# Changing a minibinder against a bacterial nuclease A inhibitor-like protein

The target is a bacterial nuclease A inhibitor-like protein.

Target sequence: MNGIDQLKKSSEGLLWISEANYPFEIFTWDNTDILTSALVLKRAGYPPDTPIEVQTLDQFFAPATTEEDWHNEAEKAQVKQYQALEQTLSDCLTDIQVYRLGSTTIDIYIAGKTAEGTVAGLSTKVVET

Starting binder sequence: GVDEILIYLIFFIKRYFKGNRSFRFQALLLLQRVRRNPDDGDKREAMRELIYFIYYFFRRKLQ

Every structure and outcome here is a computed prediction, with no measurement of affinity behind it.

## Step 1: Lysine in place of Phe57

With lysine in place of Phe57, in the binder's third helix, predicted binding is stronger, and this design becomes the current lead. Neither side chain makes a steady contact with the target. Elsewhere, binder Gln26 settles against target Glu68, while binder Leu29 lets go of target Glu75. These shifts do not clearly explain the gain.

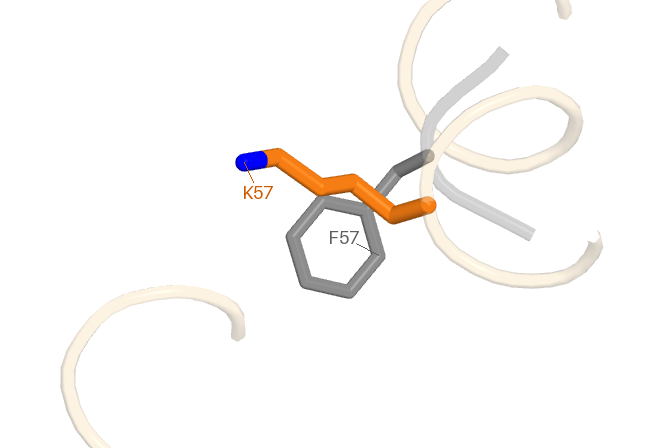
Lysine in place of Phe57, with no target residue near enough to draw; close-ups show the old side chain in gray, the new one in orange and target residues in blue. These views use one predicted model apiece and draw its polar contacts as dashes; the text counts only contacts that most of the models share.

## Step 2: Phenylalanine in place of Leu28

Phenylalanine in place of Leu28, in the second helix, brings a predicted gain and is carried forward. The ring lies against target Ser18 and Glu19, as the leucine did, and may cover that loop more fully. Binder Phe25 now reaches target Tyr82, and Leu29 recovers Glu75. The gain comes despite the loss of binder Lys14's salt bridge to Glu19, Gln26's contact with Glu68, and binder Gln32's hydrogen bond to the Ser18 backbone.

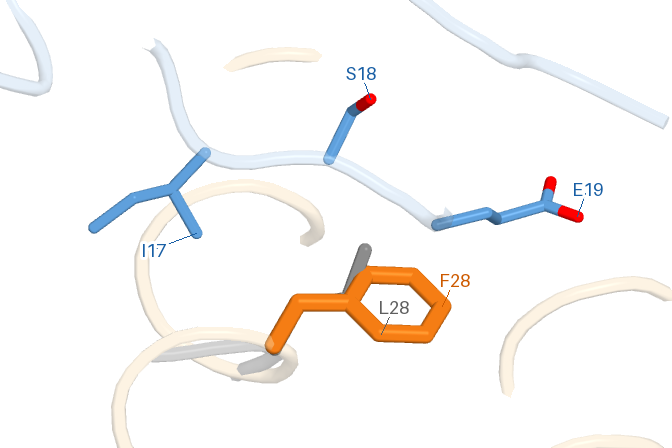
Phenylalanine in place of Leu28, beside target Ile17, Ser18 and Glu19.

## Step 3: Tyrosine in place of Leu29, phenylalanine in place of Leu30, tyrosine in place of Glu49

Together, tyrosine in place of Leu29, phenylalanine in place of Leu30 and tyrosine in place of Glu49 are disfavored by the calculation, so the current lead stands. In the second helix, Tyr29 keeps the leucine's contacts with target Ile17, Trp70 and Glu75 and adds a hydrogen bond to target Gln78, while Phe30 stays on Trp70. In the third, Tyr49 has no steady contact where glutamate grazed Trp70.

The binder regains the Lys14 salt bridge and Gln26's contact with Glu68, but Phe25 leaves Tyr82 and Gln26 loses its hydrogen bond to target His71. The larger rings may disturb the fit, though no single change can be blamed.

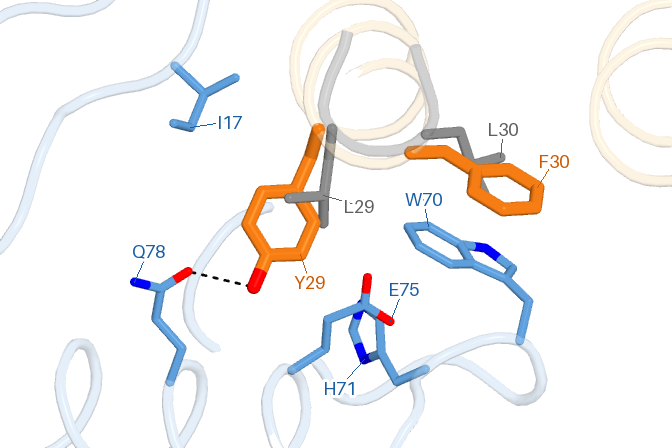
Tyrosine in place of Leu29 and phenylalanine in place of Leu30, with target Ile17, Trp70, His71, Glu75 and Gln78.

## Step 4: Threonine in place of Lys14

Predicted binding is weaker with threonine in place of Lys14, and the lysine stays. From the first helix, it rests against target Glu19 and Thr129 and hydrogen-bonds to the latter. Threonine holds neither, probably because it is too short. Binder Phe11 picks up Glu19 and binder Arg15 bonds to Thr129, evidently without making up the difference, and Leu29 slips off target Ile17.

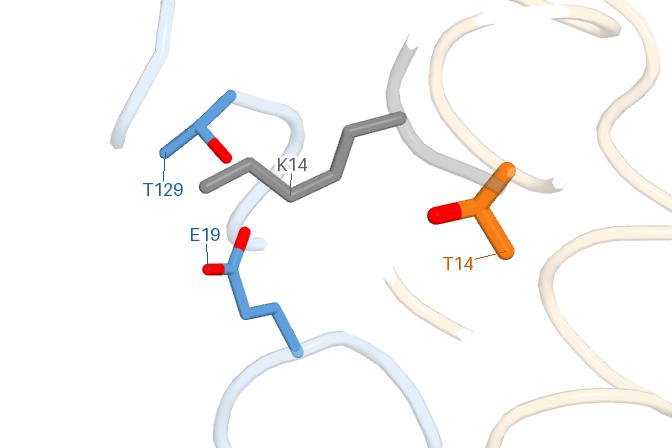
Threonine in place of Lys14, near target Glu19 and Thr129.

## Step 5: Phenylalanine in place of Ile10

Phenylalanine in place of Ile10 leaves predicted binding about the same and is not kept. The isoleucine, in the first helix, has no steady partner on the target, whereas the ring reaches Glu19. Binder Gln26 also returns to target Glu68. Added contact need not translate into a predicted gain.

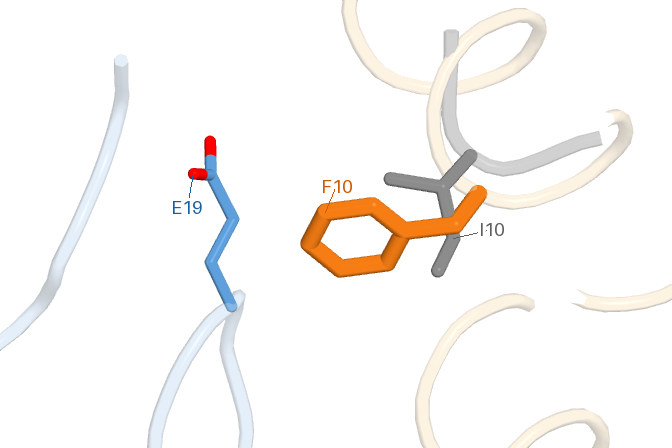
Phenylalanine in place of Ile10, beside target Glu19.

## Step 6: Leucine in place of Gln26

The calculation favors leucine in place of Gln26, making this the current lead. The glutamine, in the second helix, lay against target Trp70 and hydrogen-bonded to the backbone of target Pro63, although its bond to His71 also counted among its polar contacts. Leucine gives up those bonds and nestles against Trp70 and Glu68, while binder Arg21 loses its salt bridge to target Glu128. Hydrogen bonds at an interface must repay the cost of shedding water, so a well-shaped nonpolar side chain may be the better bargain beside the tryptophan ring.

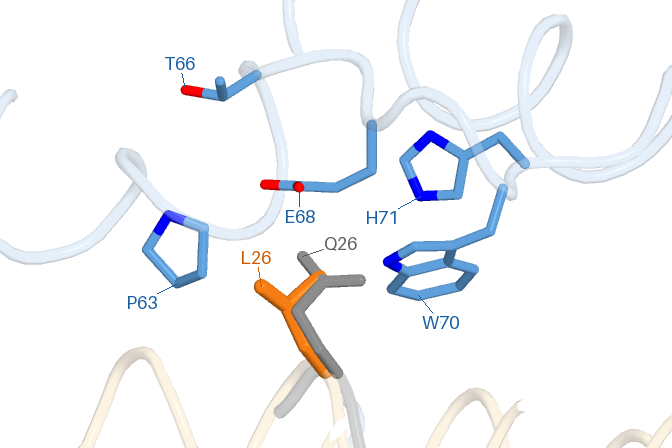
Leucine in place of Gln26, among target Pro63, Thr66, Glu68, Trp70 and His71.

## Step 7: Isoleucine in place of Leu26

Isoleucine in place of Leu26 gives a predicted loss, so leucine remains. The isomer still meets target Trp70 but misses Glu68. Other contacts go too: binder Lys14 with target Glu19, binder Leu29 with target Glu75, and binder Phe53 with Trp70. Being nonpolar is apparently not enough here. Isoleucine branches closer to the backbone, which may spoil the fit.

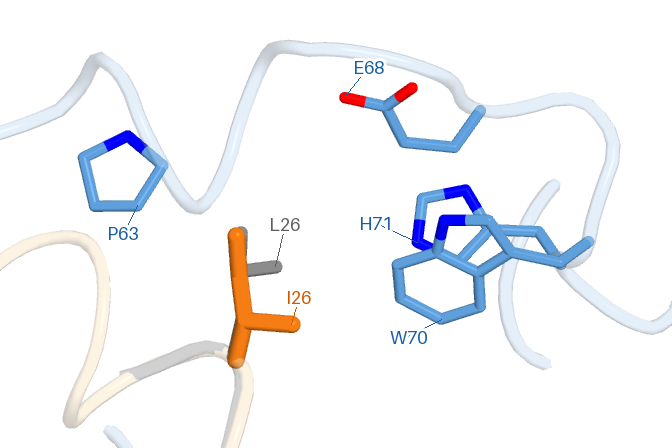
Isoleucine in place of Leu26, with target Pro63, Glu68, Trp70 and His71.

## Step 8: Methionine in place of Phe53

Methionine in place of the binder's Phe53 weakens predicted binding and is dropped. Both side chains reach from the third helix to target Trp70, and binder Gln32 even regains its bond to the target's Ser18 backbone. A flat, rigid ring may simply suit the tryptophan better than a flexible chain does.

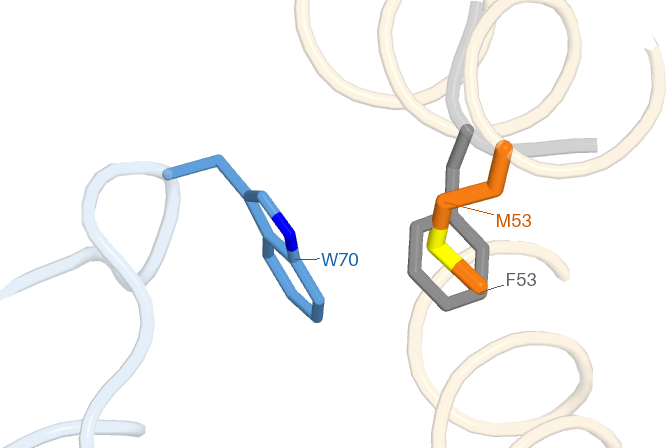
Methionine in place of binder Phe53, against target Trp70.

## Step 9: Asparagine in place of Gln32

The prediction is essentially unchanged with asparagine in place of Gln32, and the current lead holds. Glutamine, in the second helix, hydrogen-bonds to target Asn21, whereas the shorter amide only brushes Asn21 and Ile17. Binder Arg21 regains its salt bridge with target Glu128. Either the hydrogen bond is worth little or the bridge offsets its loss.

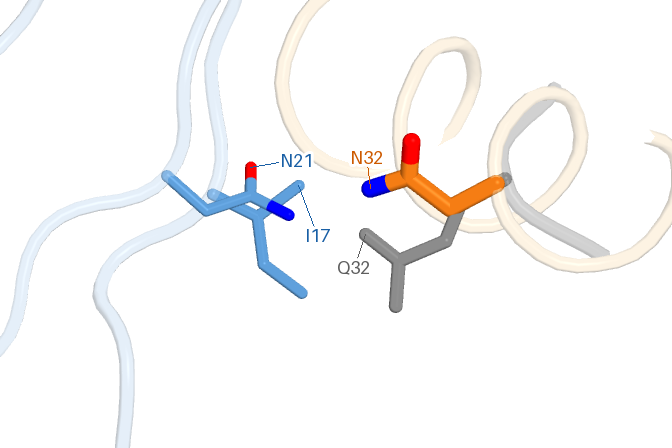
Asparagine in place of Gln32, near target Ile17 and Asn21.

## Step 10: Phenylalanine in place of Gln32

Phenylalanine in place of Gln32 produces a large predicted loss and is discarded. Where the glutamine design sits bonded to target Asn21, this variant cannot be placed on the target with confidence, so its contacts cannot be read. Since asparagine is tolerated, the ring's bulk is a likelier cause than the missing hydrogen bond.

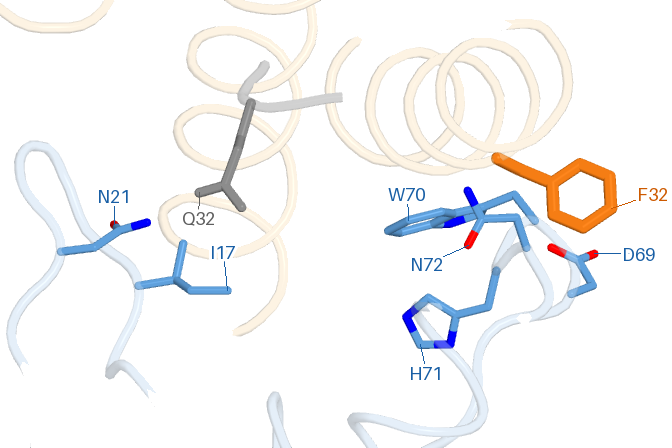
Phenylalanine in place of Gln32, laid onto the earlier design's pose, with target Ile17, Asn21 and Asp69 through Asn72.

## Step 11: Glutamate in place of Asp42

With glutamate in place of Asp42, predicted binding hardly moves, and aspartate is retained. Neither residue at this third-helix position touches the target steadily. The charge is conserved as well, so there is little for the interface to respond to.

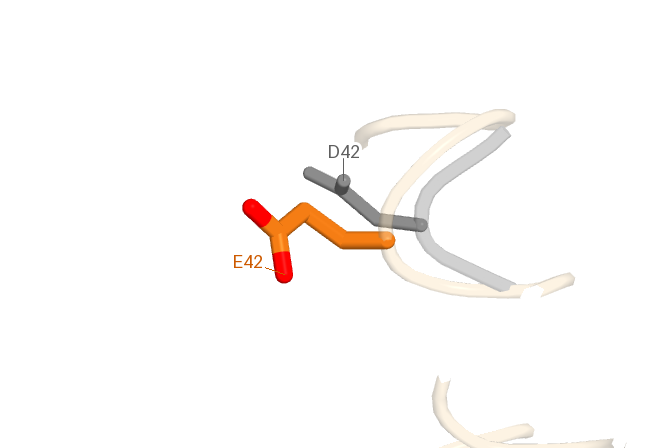
Glutamate in place of Asp42, with no target residue close enough to draw.

## Step 12: Valine in place of Leu31, valine in place of Glu49, glutamate in place of Tyr56

Valine in place of Leu31, valine in place of Glu49 and glutamate in place of Tyr56 jointly yield a predicted gain, and all enter the current lead. Position 31, in the second helix, and position 56, in the third, have no steady target contact before or after. Val49 sits against target Trp70, which the glutamate only skimmed. A compact nonpolar group beside that ring is a plausible contributor, but the changes are not tested separately.

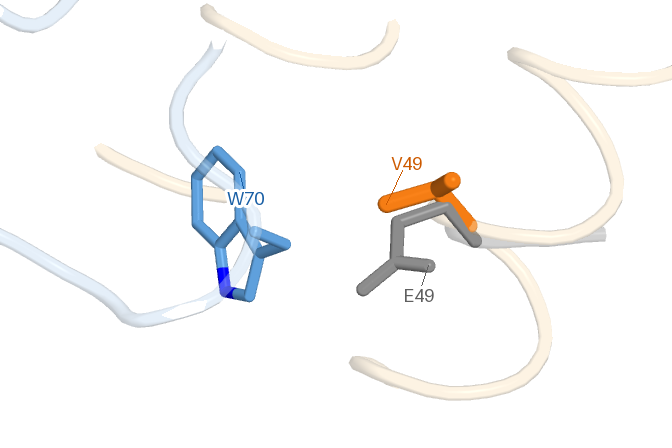
Valine in place of Glu49, beside target Trp70.

## Step 13: Valine in place of Gln32

Valine in place of Gln32 is about neutral in the calculation, so glutamine stays. Valine cannot make the hydrogen bond to target Asn21 and only grazes it. Binder Arg21 again pairs with target Glu128, and binder Arg33 meets target Asn72. Taken with asparagine and phenylalanine, this suggests that size matters more than polarity here.

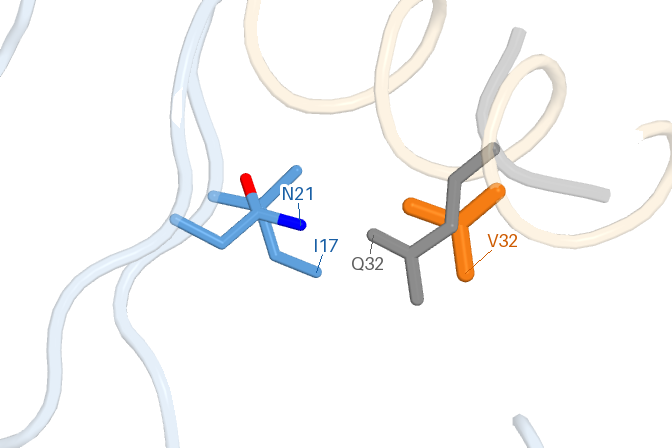
Valine in place of Gln32, near target Ile17 and Asn21.

## Step 14: Leucine in place of Lys14, lysine in place of Arg24, valine in place of Leu29

Leucine in place of Lys14, lysine in place of Arg24 and valine in place of Leu29 add up to weaker predicted binding, and none is kept. Leu14 loses hold of target Glu19 and Thr129. In the second helix, Lys24 fails to reproduce arginine's salt bridge to Glu19 and only just reaches Thr129, while Val29 retains target Ile17, Trp70 and Glu75.

Binder Arg21 and Arg33 pick up target Glu128 and Asn72, respectively. The lost contacts around Glu19 are a plausible cause of the decline, though the changes cannot be disentangled.

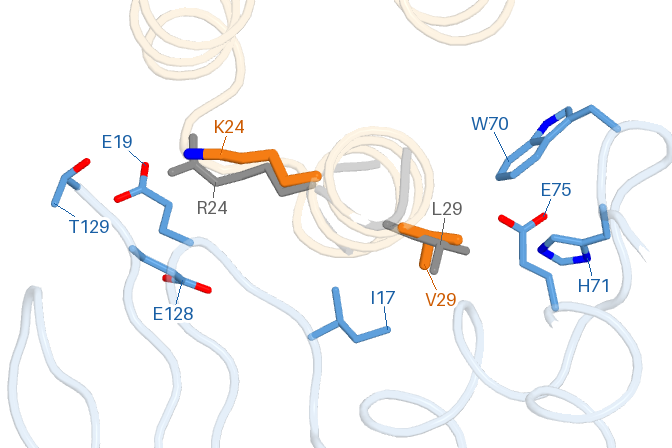
Valine in place of Leu29 and lysine in place of Arg24, with target Ile17, Glu19, Trp70, Glu75 and Thr129.

## Step 15: Isoleucine in place of Lys14

Isoleucine in place of Lys14 is disfavored by the calculation, leaving the current lead as it is. Like threonine and leucine, it keeps neither target Glu19 nor Thr129. Binder Arg15 steps in, forming a salt bridge with the first and a hydrogen bond with the second, but apparently does not compensate. Lysine's reach and charged tip seem to matter at this position.

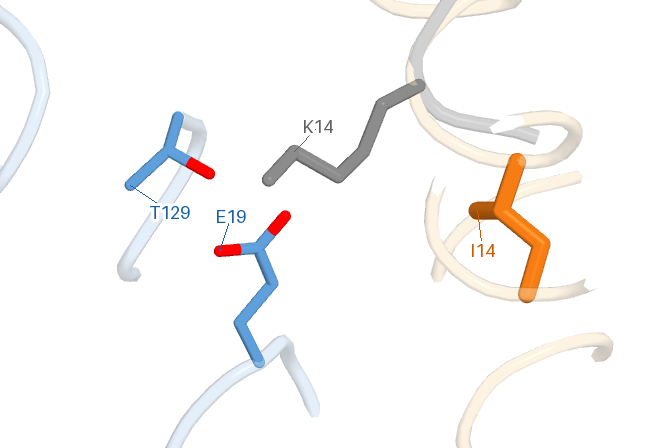
Isoleucine in place of Lys14, near target Glu19 and Thr129.

## Step 16: Alanine in place of Arg33

A predicted loss follows from alanine in place of Arg33, and the arginine is kept. From the second helix, it forms a salt bridge with target Glu75 and hydrogen-bonds to the Trp70 backbone, whereas alanine scarcely reaches either. In the binder, Leu26 trades Trp70 for Pro63, Phe25 leaves Tyr82, and Leu29 leaves Glu75. New backbone hydrogen bonds, from binder Lys43 to Trp70 and binder Gln32 to Ser18, do not rescue it. The arginine probably helps seat the whole helix.

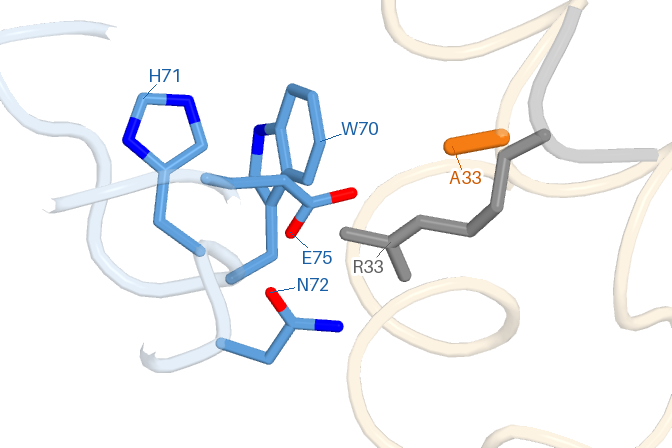
Alanine in place of Arg33, with target Trp70, His71, Asn72 and Glu75.

## The resulting design

The best design overall comes from step 12 and carries Leu26, Phe28, Val31, Val49, Glu56 and Lys57. Its predicted binding is far stronger than that of the starting binder, and its interface is modelled with confidence.

Final binder sequence: GVDEILIYLIFFIKRYFKGNRSFRFLAFLLVQRVRRNPDDGDKREAMRVLIYFIYEKFRRKLQ

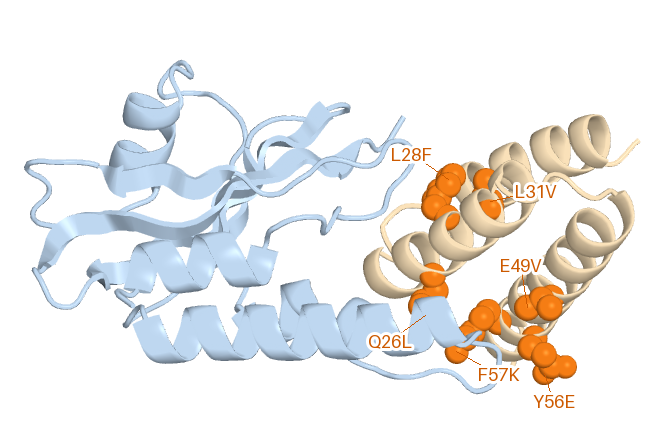
The final complex, with the target in pale blue, the binder in pale orange and side chains that differ from the start as orange spheres.

## What this target wants from a binder

The predictions favor a nonpolar face, supplied mainly by the second helix, that surrounds target Trp70 with binder Leu26, Leu29, Leu30, Val49 and Phe53. Shape counts: leucine is preferred to glutamine or isoleucine at binder position 26, and phenylalanine to methionine at 53. Binder Phe28 is favored over leucine against target Ser18 and Glu19. Binder Phe25, never varied, lies against target Trp16, Ile17, Pro63, Ala64 and Tyr82.

Around that face, the predictions favor long, positively charged side chains: binder Lys14 toward target Glu19 and Thr129, and binder Arg33 toward target Glu75 and the Trp70 backbone. Binder Arg24 and Arg21 form salt bridges with target Glu19 and Glu53, respectively, although neither is tested alone.

The calculations argue against shorter, uncharged residues at binder positions 14 and 33, and most strongly against a bulky ring at 32, where glutamine, asparagine and valine are all tolerated. Enlarging positions 29, 30 and 49 together is also disfavored.